Side-chain replacements in an antibody Fv against a DUF2007 protein

The target is a DUF2007 domain-containing protein from Bacteroidota: MAADELIHIYSGSFLNAQFVANVLDENNIKCMVKDDYQNSIIAGWVSPGSENSVRVFVAKKDVEAAKEVIKNARD

The starting antibody Fv: VH: QVQLQESGPGLVKPSETLSLTCTVSGFSISNSHLSWIRQPPGKGLEWIGYIDGGGYPEFHSPLKSRVTISVDTSKNQFSLKLSSVTAADTAVYYCAKDDERARVDFFNTNWLAYWGQGTLVTVSS VL: DIQMTQSPSSLSASVGDRVTITCRASENILDDLAWYQQKQGKAPKLLLYAADNRADGVPSRFSGSGSGTDYTLTISSLQPEDFATYFCQHDLYTPWTFGQGTKLEIK

Here is the predicted structure of the unmutated complex.
């Protein structure tokens, strides 16, 4: 993916990020998942149990579809 | 109770670095979307950038090369640095926080429910 | 980047009037639209989020509508404290741009 094509759509816990990634995969939407827990520890401001350490990205072209499928799966 | 307060010098010389601090209380920085917004006198609002709940900043592209956003959780502070300023950077600067209760659970959103009172920064020789 | 265009840029109205302000996005923003009220010399205040949800403490005379690219803020019966500048903002993906603002003045 070109650098301008990835859009950060979600930050959260590992479990919630995994749910988001699974919903996207079930709908044939590729995503990238970054687990930044180690970076938070290294930077020295990690509170134990930080819930926002995992980020999910999709291509810009997929943002509308991603939002729709995630919204529908939540319901 | 959520509180945000901007502080920093009101006058900055051209080509220098504008440096502002937002002191916060009543919430955890690590679980918040914290934004910097500016408003030139008599003009509209411009979103500068934010830091997400995981501690990762994103910036408005035209400003990206000049902007640093950082946090110090031990001091409850959220900071903005803008380098190489010109008169075009004269504005009221606000820090603001989302309301996580209004956040759609599985898609990042950023409705700025809490604002500081703002601080005017003038760039002048 | 998504561009947000408000209409009108300014308007004059009387207490008791029904006022409508529109916001158009350059692409579908999937109801990810907020409205803010800013009184002169003050910070903006969140009025509506997700197109049509009122923030805590916002009077029921403020309502939102629209979908896709076209959104509307309505004040059903204008009060003296409602004279202010109003901004829309999308929050679909960064940058979360604002509209240019609509100044509401007393007639």

All structures and changes in binding described here come from computation, not measurement.

1. The first mutant carries H:V104L and L:Y93I (H: marks the heavy chain, L: the light chain, and target residues have no prefix; each chain is numbered sequentially). Predicted binding is much weaker. In the starting design, H:Val104 only grazes Arg74, while L:Tyr93 rests against Ile7 and Lys60. Losing that ring may be costly, but the mutant cannot be placed reliably, and the two effects cannot be separated. The starting Fv remains the working design.

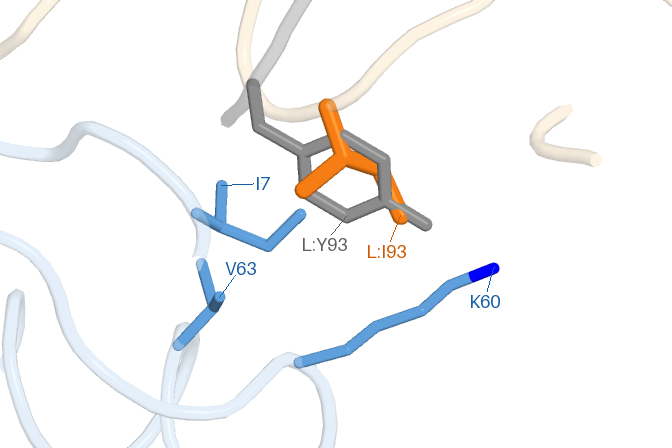
L:Y93I beside Ile7, Lys60 and Val63, with the old side chain gray, the new one orange and target residues blue. The close-ups each come from a single predicted structure, whose polar contacts are dashed; the text follows the consensus of the predictions, so the two can differ.

2. With H:F107L and L:L92F, the mutant comes out ahead in the prediction and becomes the working design. H:Leu107 keeps the phenylalanine's contacts with Ile9 and Lys67 and adds Ile70 and Lys71. Where L:Leu92 meets only Val63, L:Phe92 also covers Glu64 and Lys67, with a backbone hydrogen bond to the latter. L:Leu30 gains contact with Glu68 and a backbone hydrogen bond to Lys71, and L:Asp32 gains a salt bridge to Lys71. Together, the replacements appear to seat both chains more closely against this target helix.

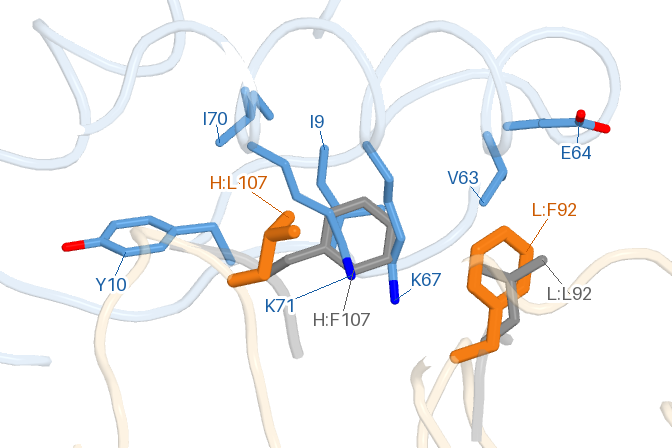
H:F107L and L:L92F with Ile9, Val63, Glu64, Lys67, Ile70 and Lys71.

3. Combining H:Y56F, H:N108D and L:F92Y leaves predicted binding about level, and none is kept. H:Phe56 lies against Asp36 and Arg55 as the tyrosine does, and H:Asp108 reproduces the asparagine's contacts from His8 to Ser11. L:Tyr92 trades packing against Glu64 for a hydrogen bond to its backbone, while L:Asn28 also loses its packing there. Similar shapes seem to preserve a similar interface.

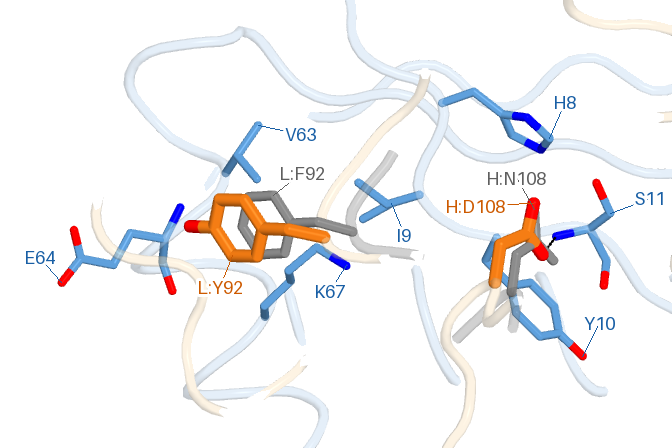
H:N108D and L:F92Y with His8 to Ser11, Val63, Glu64 and Lys67.

4. The pair H:Y56R and L:F92Q falls far behind in the prediction and is dropped. It removes one ring from Asp36 and Arg55 and another from Val63, Glu64 and Lys67. No dependable model of the complex emerges. Flexible polar side chains may substitute poorly for these flat surfaces, and Arg55 could repel the new arginine.

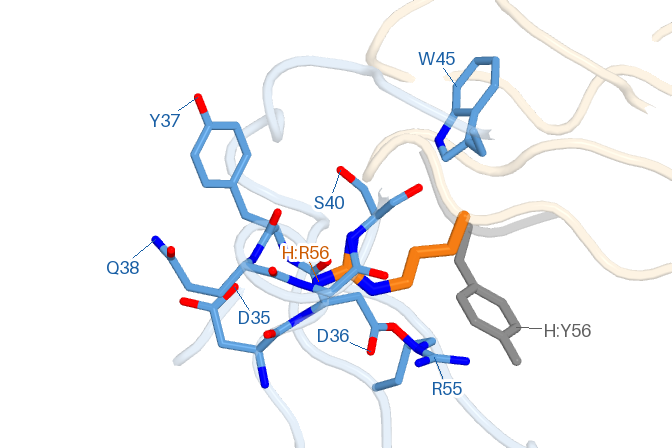
H:Y56R, overlaid on the working design's pose, near Asp36, Trp45 and Arg55.

5. For L:N28S with L:L30F, predicted binding is much weaker, so the working design stands. L:Asn28 touches and hydrogen-bonds to Glu64, and L:Leu30 fits against Glu64, Lys67 and Glu68. Serine may be too short to reach, or phenylalanine too bulky to fit, although the mutant's placement is too uncertain to tell.

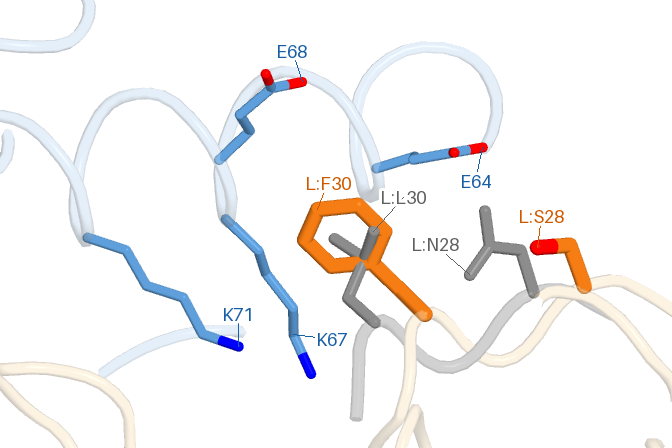
L:N28S and L:L30F beside Glu64, Lys67, Glu68 and Lys71.

6. The mutant bearing H:G54V, L:F92I and L:Y93W comes out behind in the prediction and is set aside. H:Val54 touches Ser53 but lacks the glycine's backbone hydrogen bond with Asn52, and L:Ile92 retains only Val63 of the phenylalanine's partners. L:Trp93 extends from Ile7 to Lys60 and Val63, and L:Glu27 pairs with Lys60. These gains apparently fail to offset the losses, which include heavy-chain contacts with His8, Asp36 and Arg74.

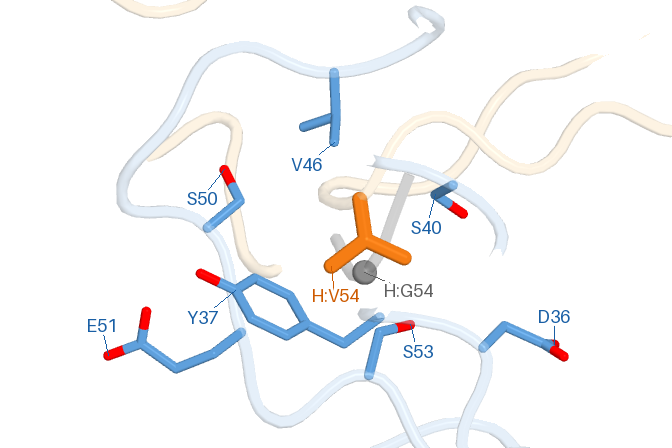
H:G54V among Asp36, Tyr37, Glu51 and Ser53.

7. On its own, L:F92D makes predicted binding weaker, and the phenylalanine stays. The ring lies across Val63, Glu64 and Lys67, whereas the aspartate's contacts cannot be assigned with confidence. A short carboxylate offers little nonpolar surface and would bring negative charge near Glu64, either of which could explain the loss.

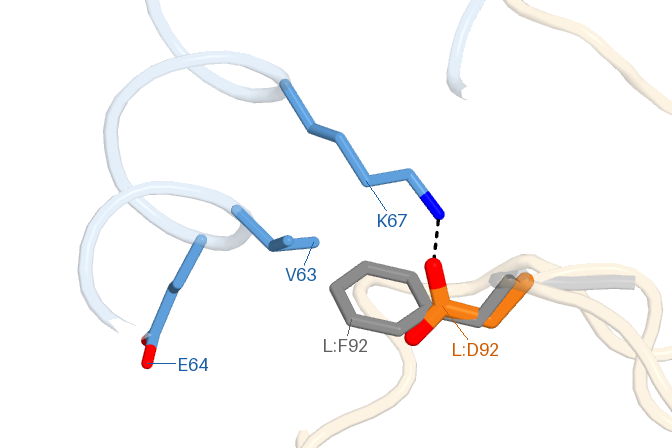
L:F92D with Val63, Glu64 and Lys67.

8. Predicted binding is stronger with H:N108L and L:D32E, and both enter the working design. H:Leu108 gives up the asparagine's hydrogen bonds to His8 and Ser11 and its contact with Tyr10, but lies against His8 and Ile9 and preserves the backbone pairing with Ile9. L:Glu32 keeps the salt bridges to Lys67 and Lys71 and adds packing against Lys67, plausibly through its extra methylene. Elsewhere, H:Tyr50 gains a hydrogen bond to His8, while backbone bonds to Asn52 and Arg74 disappear. Either replacement could supply the advantage.

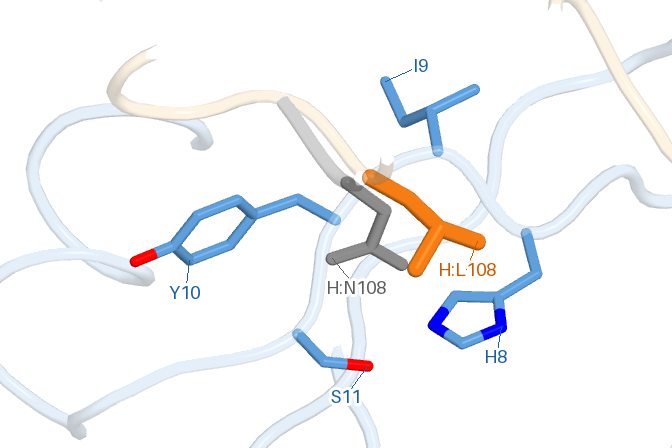
H:N108L alongside His8, Ile9, Tyr10 and Ser11.

9. Introducing L:E32F and L:F92L puts the mutant far behind in the prediction, and neither is retained. No reliable bound arrangement is found. Phenylalanine cannot replace the glutamate's salt bridges to Lys67 and Lys71, and leucine at L:92 reaches only Val63 in the starting design. Both charge pairing and coverage of the helix probably suffer.

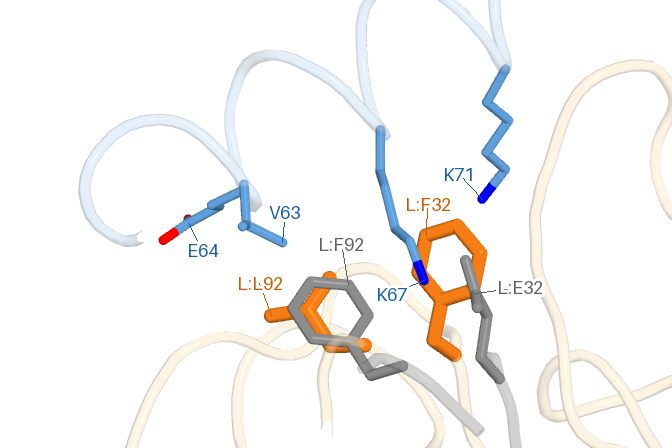
L:E32F and L:F92L facing Val63, Glu64, Lys67 and Lys71.

10. The single replacement H:V104D comes out ahead in the prediction and is carried forward. Valine merely brushes Arg74, whereas aspartate forms a salt bridge with it. H:Asp105 also gains a backbone hydrogen bond to Asn16, and L:Glu32 settles against Lys71. The benefit belongs to this one replacement, most likely because a nearly idle side chain now complements a neighbouring positive charge.

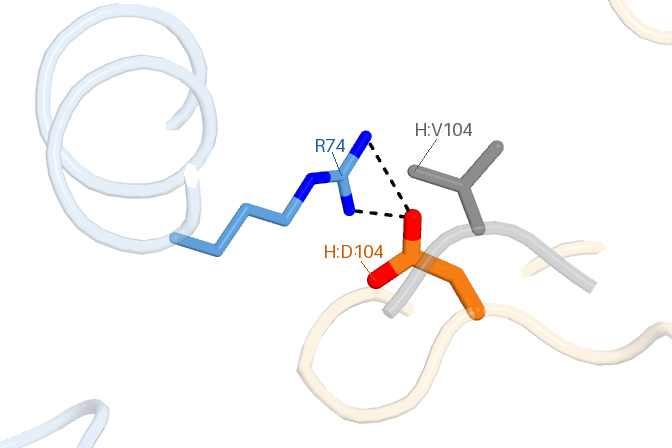
H:V104D next to Arg74.

11. With H:N31D and H:Y56F, predicted binding is essentially unchanged, and the working design stays as it is. H:Asn31 skims Glu51 and Asn52, and the aspartate skims only Asn52. H:Phe56 loses the hydrogen bond that the tyrosine now makes to Asp36 but still rests against Asp36 and Arg55. As in mutant 3, the hydroxyl seems dispensable.

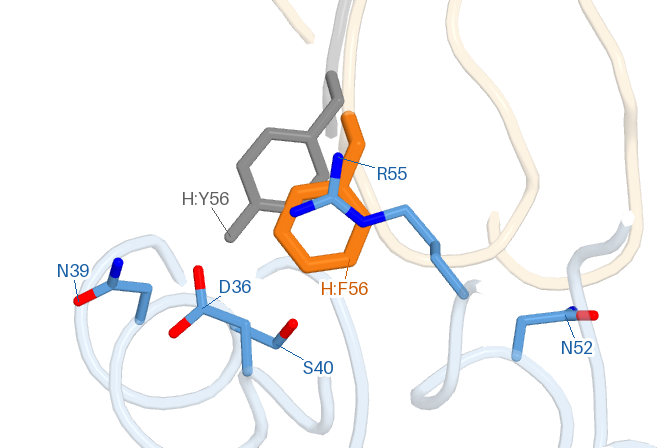
H:Y56F with Asp36, Asn52 and Arg55.

12. The combination of H:L107F and L:E32L gives much weaker predicted binding and is discarded. H:Phe107 meets the same residues as the leucine: Lys67, Ile70 and Lys71. L:Leu32, however, loses both salt bridges and scarcely reaches Lys67. L:Leu30 loses contacts with Glu64 and Lys71, although L:Asp31 picks up a salt bridge to Lys71. The missing carboxylate at L:32 is the likelier cause, in keeping with mutant 9, but neither mutant isolates it.

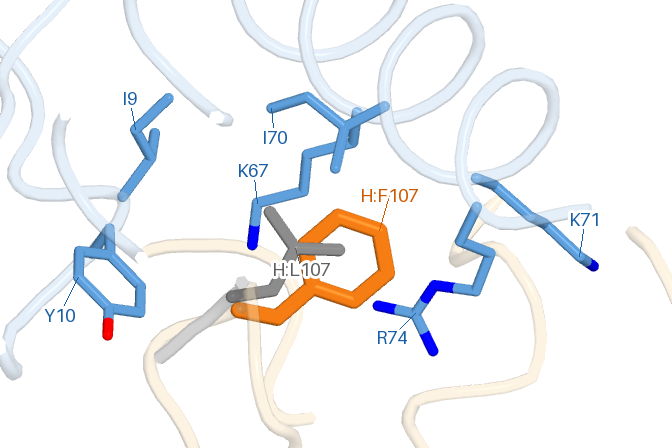
H:L107F among Ile9, Tyr10, Lys67, Ile70, Lys71 and Arg74.

13. Together, H:D105E, L:A55L and L:D91I move ahead in the prediction, and all three join the working design. H:Glu105 loses the aspartate's backbone hydrogen bond to Asn16 and only grazes Tyr10 and Asn16. Before and after replacement, L:55 has no persistent contact with the target and L:91 has only a marginal one with Lys67. The contacts do not explain this gain.

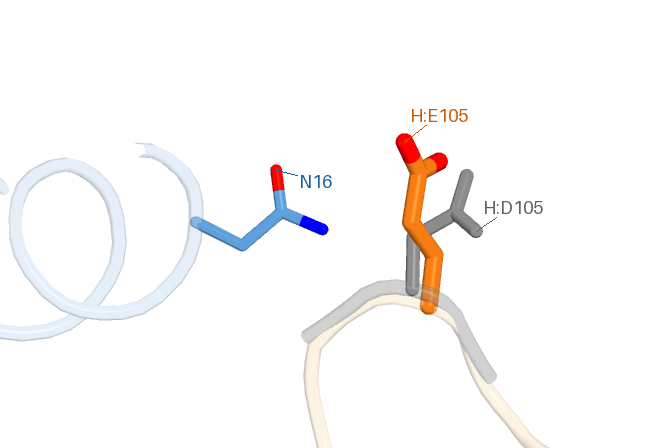
H:D105E near Asn16.

14. The mutant with H:H33F and H:N110I is roughly level in the prediction and is not adopted. H:Phe33 reaches Ser11 and Asn52, where the histidine has no lasting contact, and neither residue at H:110 engages the target steadily. H:Glu105 gains a backbone hydrogen bond to Tyr10, but the bonds from H:Asp52 to Ser11 and H:Glu58 to His8 are lost. Gains and losses may cancel.

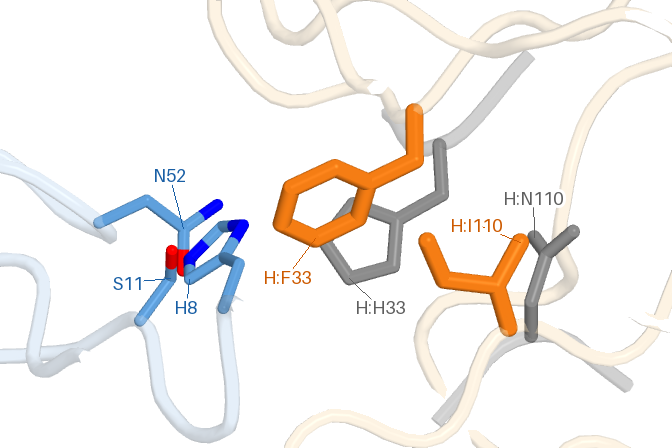
H:H33F and H:N110I with His8, Ser11 and Asn52.

15. After H:A102L and L:T94P, predicted binding is about the same, and neither is carried forward. H:102 makes no stable contact as alanine or leucine, and proline at L:94 adds only a glancing touch on Ile7. Both positions appear peripheral to recognition.

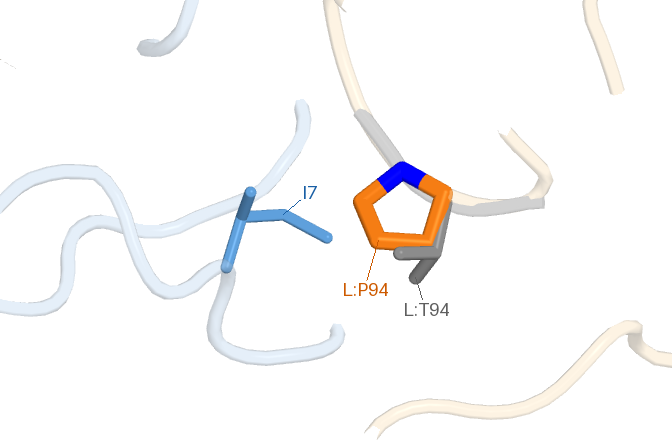
L:T94P beside Ile7.

The best design overall is mutant 13: VH: QVQLQESGPGLVKPSETLSLTCTVSGFSISNSHLSWIRQPPGKGLEWIGYIDGGGYPEFHSPLKSRVTISVDTSKNQFSLKLSSVTAADTAVYYCAKDDERARDEFLLTNWLAYWGQGTLVTVSS VL: DIQMTQSPSSLSASVGDRVTITCRASENILDELAWYQQKQGKAPKLLLYAADNRLDGVPSRFSGSGSGTDYTLTISSLQPEDFATYFCQHIFYTPWTFGQGTKLEIK

It carries H:V104D, H:D105E, H:F107L, H:N108L, L:D32E, L:A55L, L:D91I and L:L92F. Its predicted binding is much stronger than that of the starting Fv, and its interface is modelled with confidence.

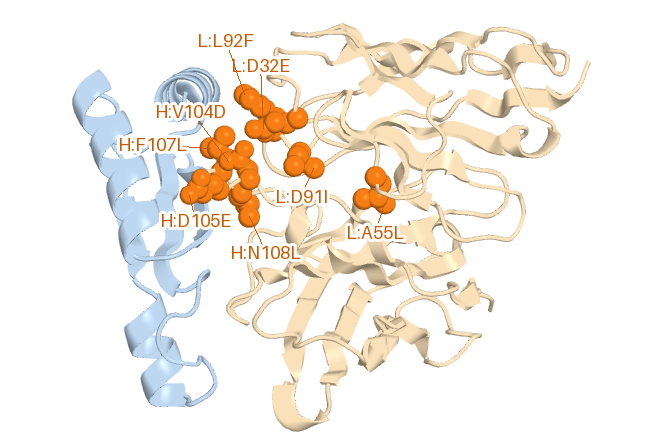
The final complex, with the target pale blue, the antibody pale orange and side chains that differ from the start as orange spheres.

The predictions favor a binder that meets the target's helical face from Lys60 to Arg74 with both acidic and nonpolar side chains. The acids belong at L:32, where glutamate pairs with Lys67 and Lys71, and at H:104, where aspartate pairs with Arg74. Packing comes from an aromatic ring at L:92, leucines at L:30 and H:107, and L:Tyr93 against Ile7 and Lys60, while L:Asn28 hydrogen-bonds to Glu64. H:Phe106, never varied, covers Asn16, Phe19, Val20 and Arg74.

Along the target's strand, H:108 pairs its backbone with Ile9 whether it is asparagine, aspartate or leucine, and the best design has leucine. H:Asp52 and H:Glu58 add hydrogen bonds to Ser11 and His8. Beside Asp36, either tyrosine or phenylalanine appears to serve at H:56.

The predictions argue most directly against aspartate at L:92. They also disfavor mutants with a hydrophobic residue at L:32, a nonaromatic one at L:92, L:93 or H:56, valine at H:54, or serine at L:28 with phenylalanine at L:30, although these cautions rest on replacements made in combination.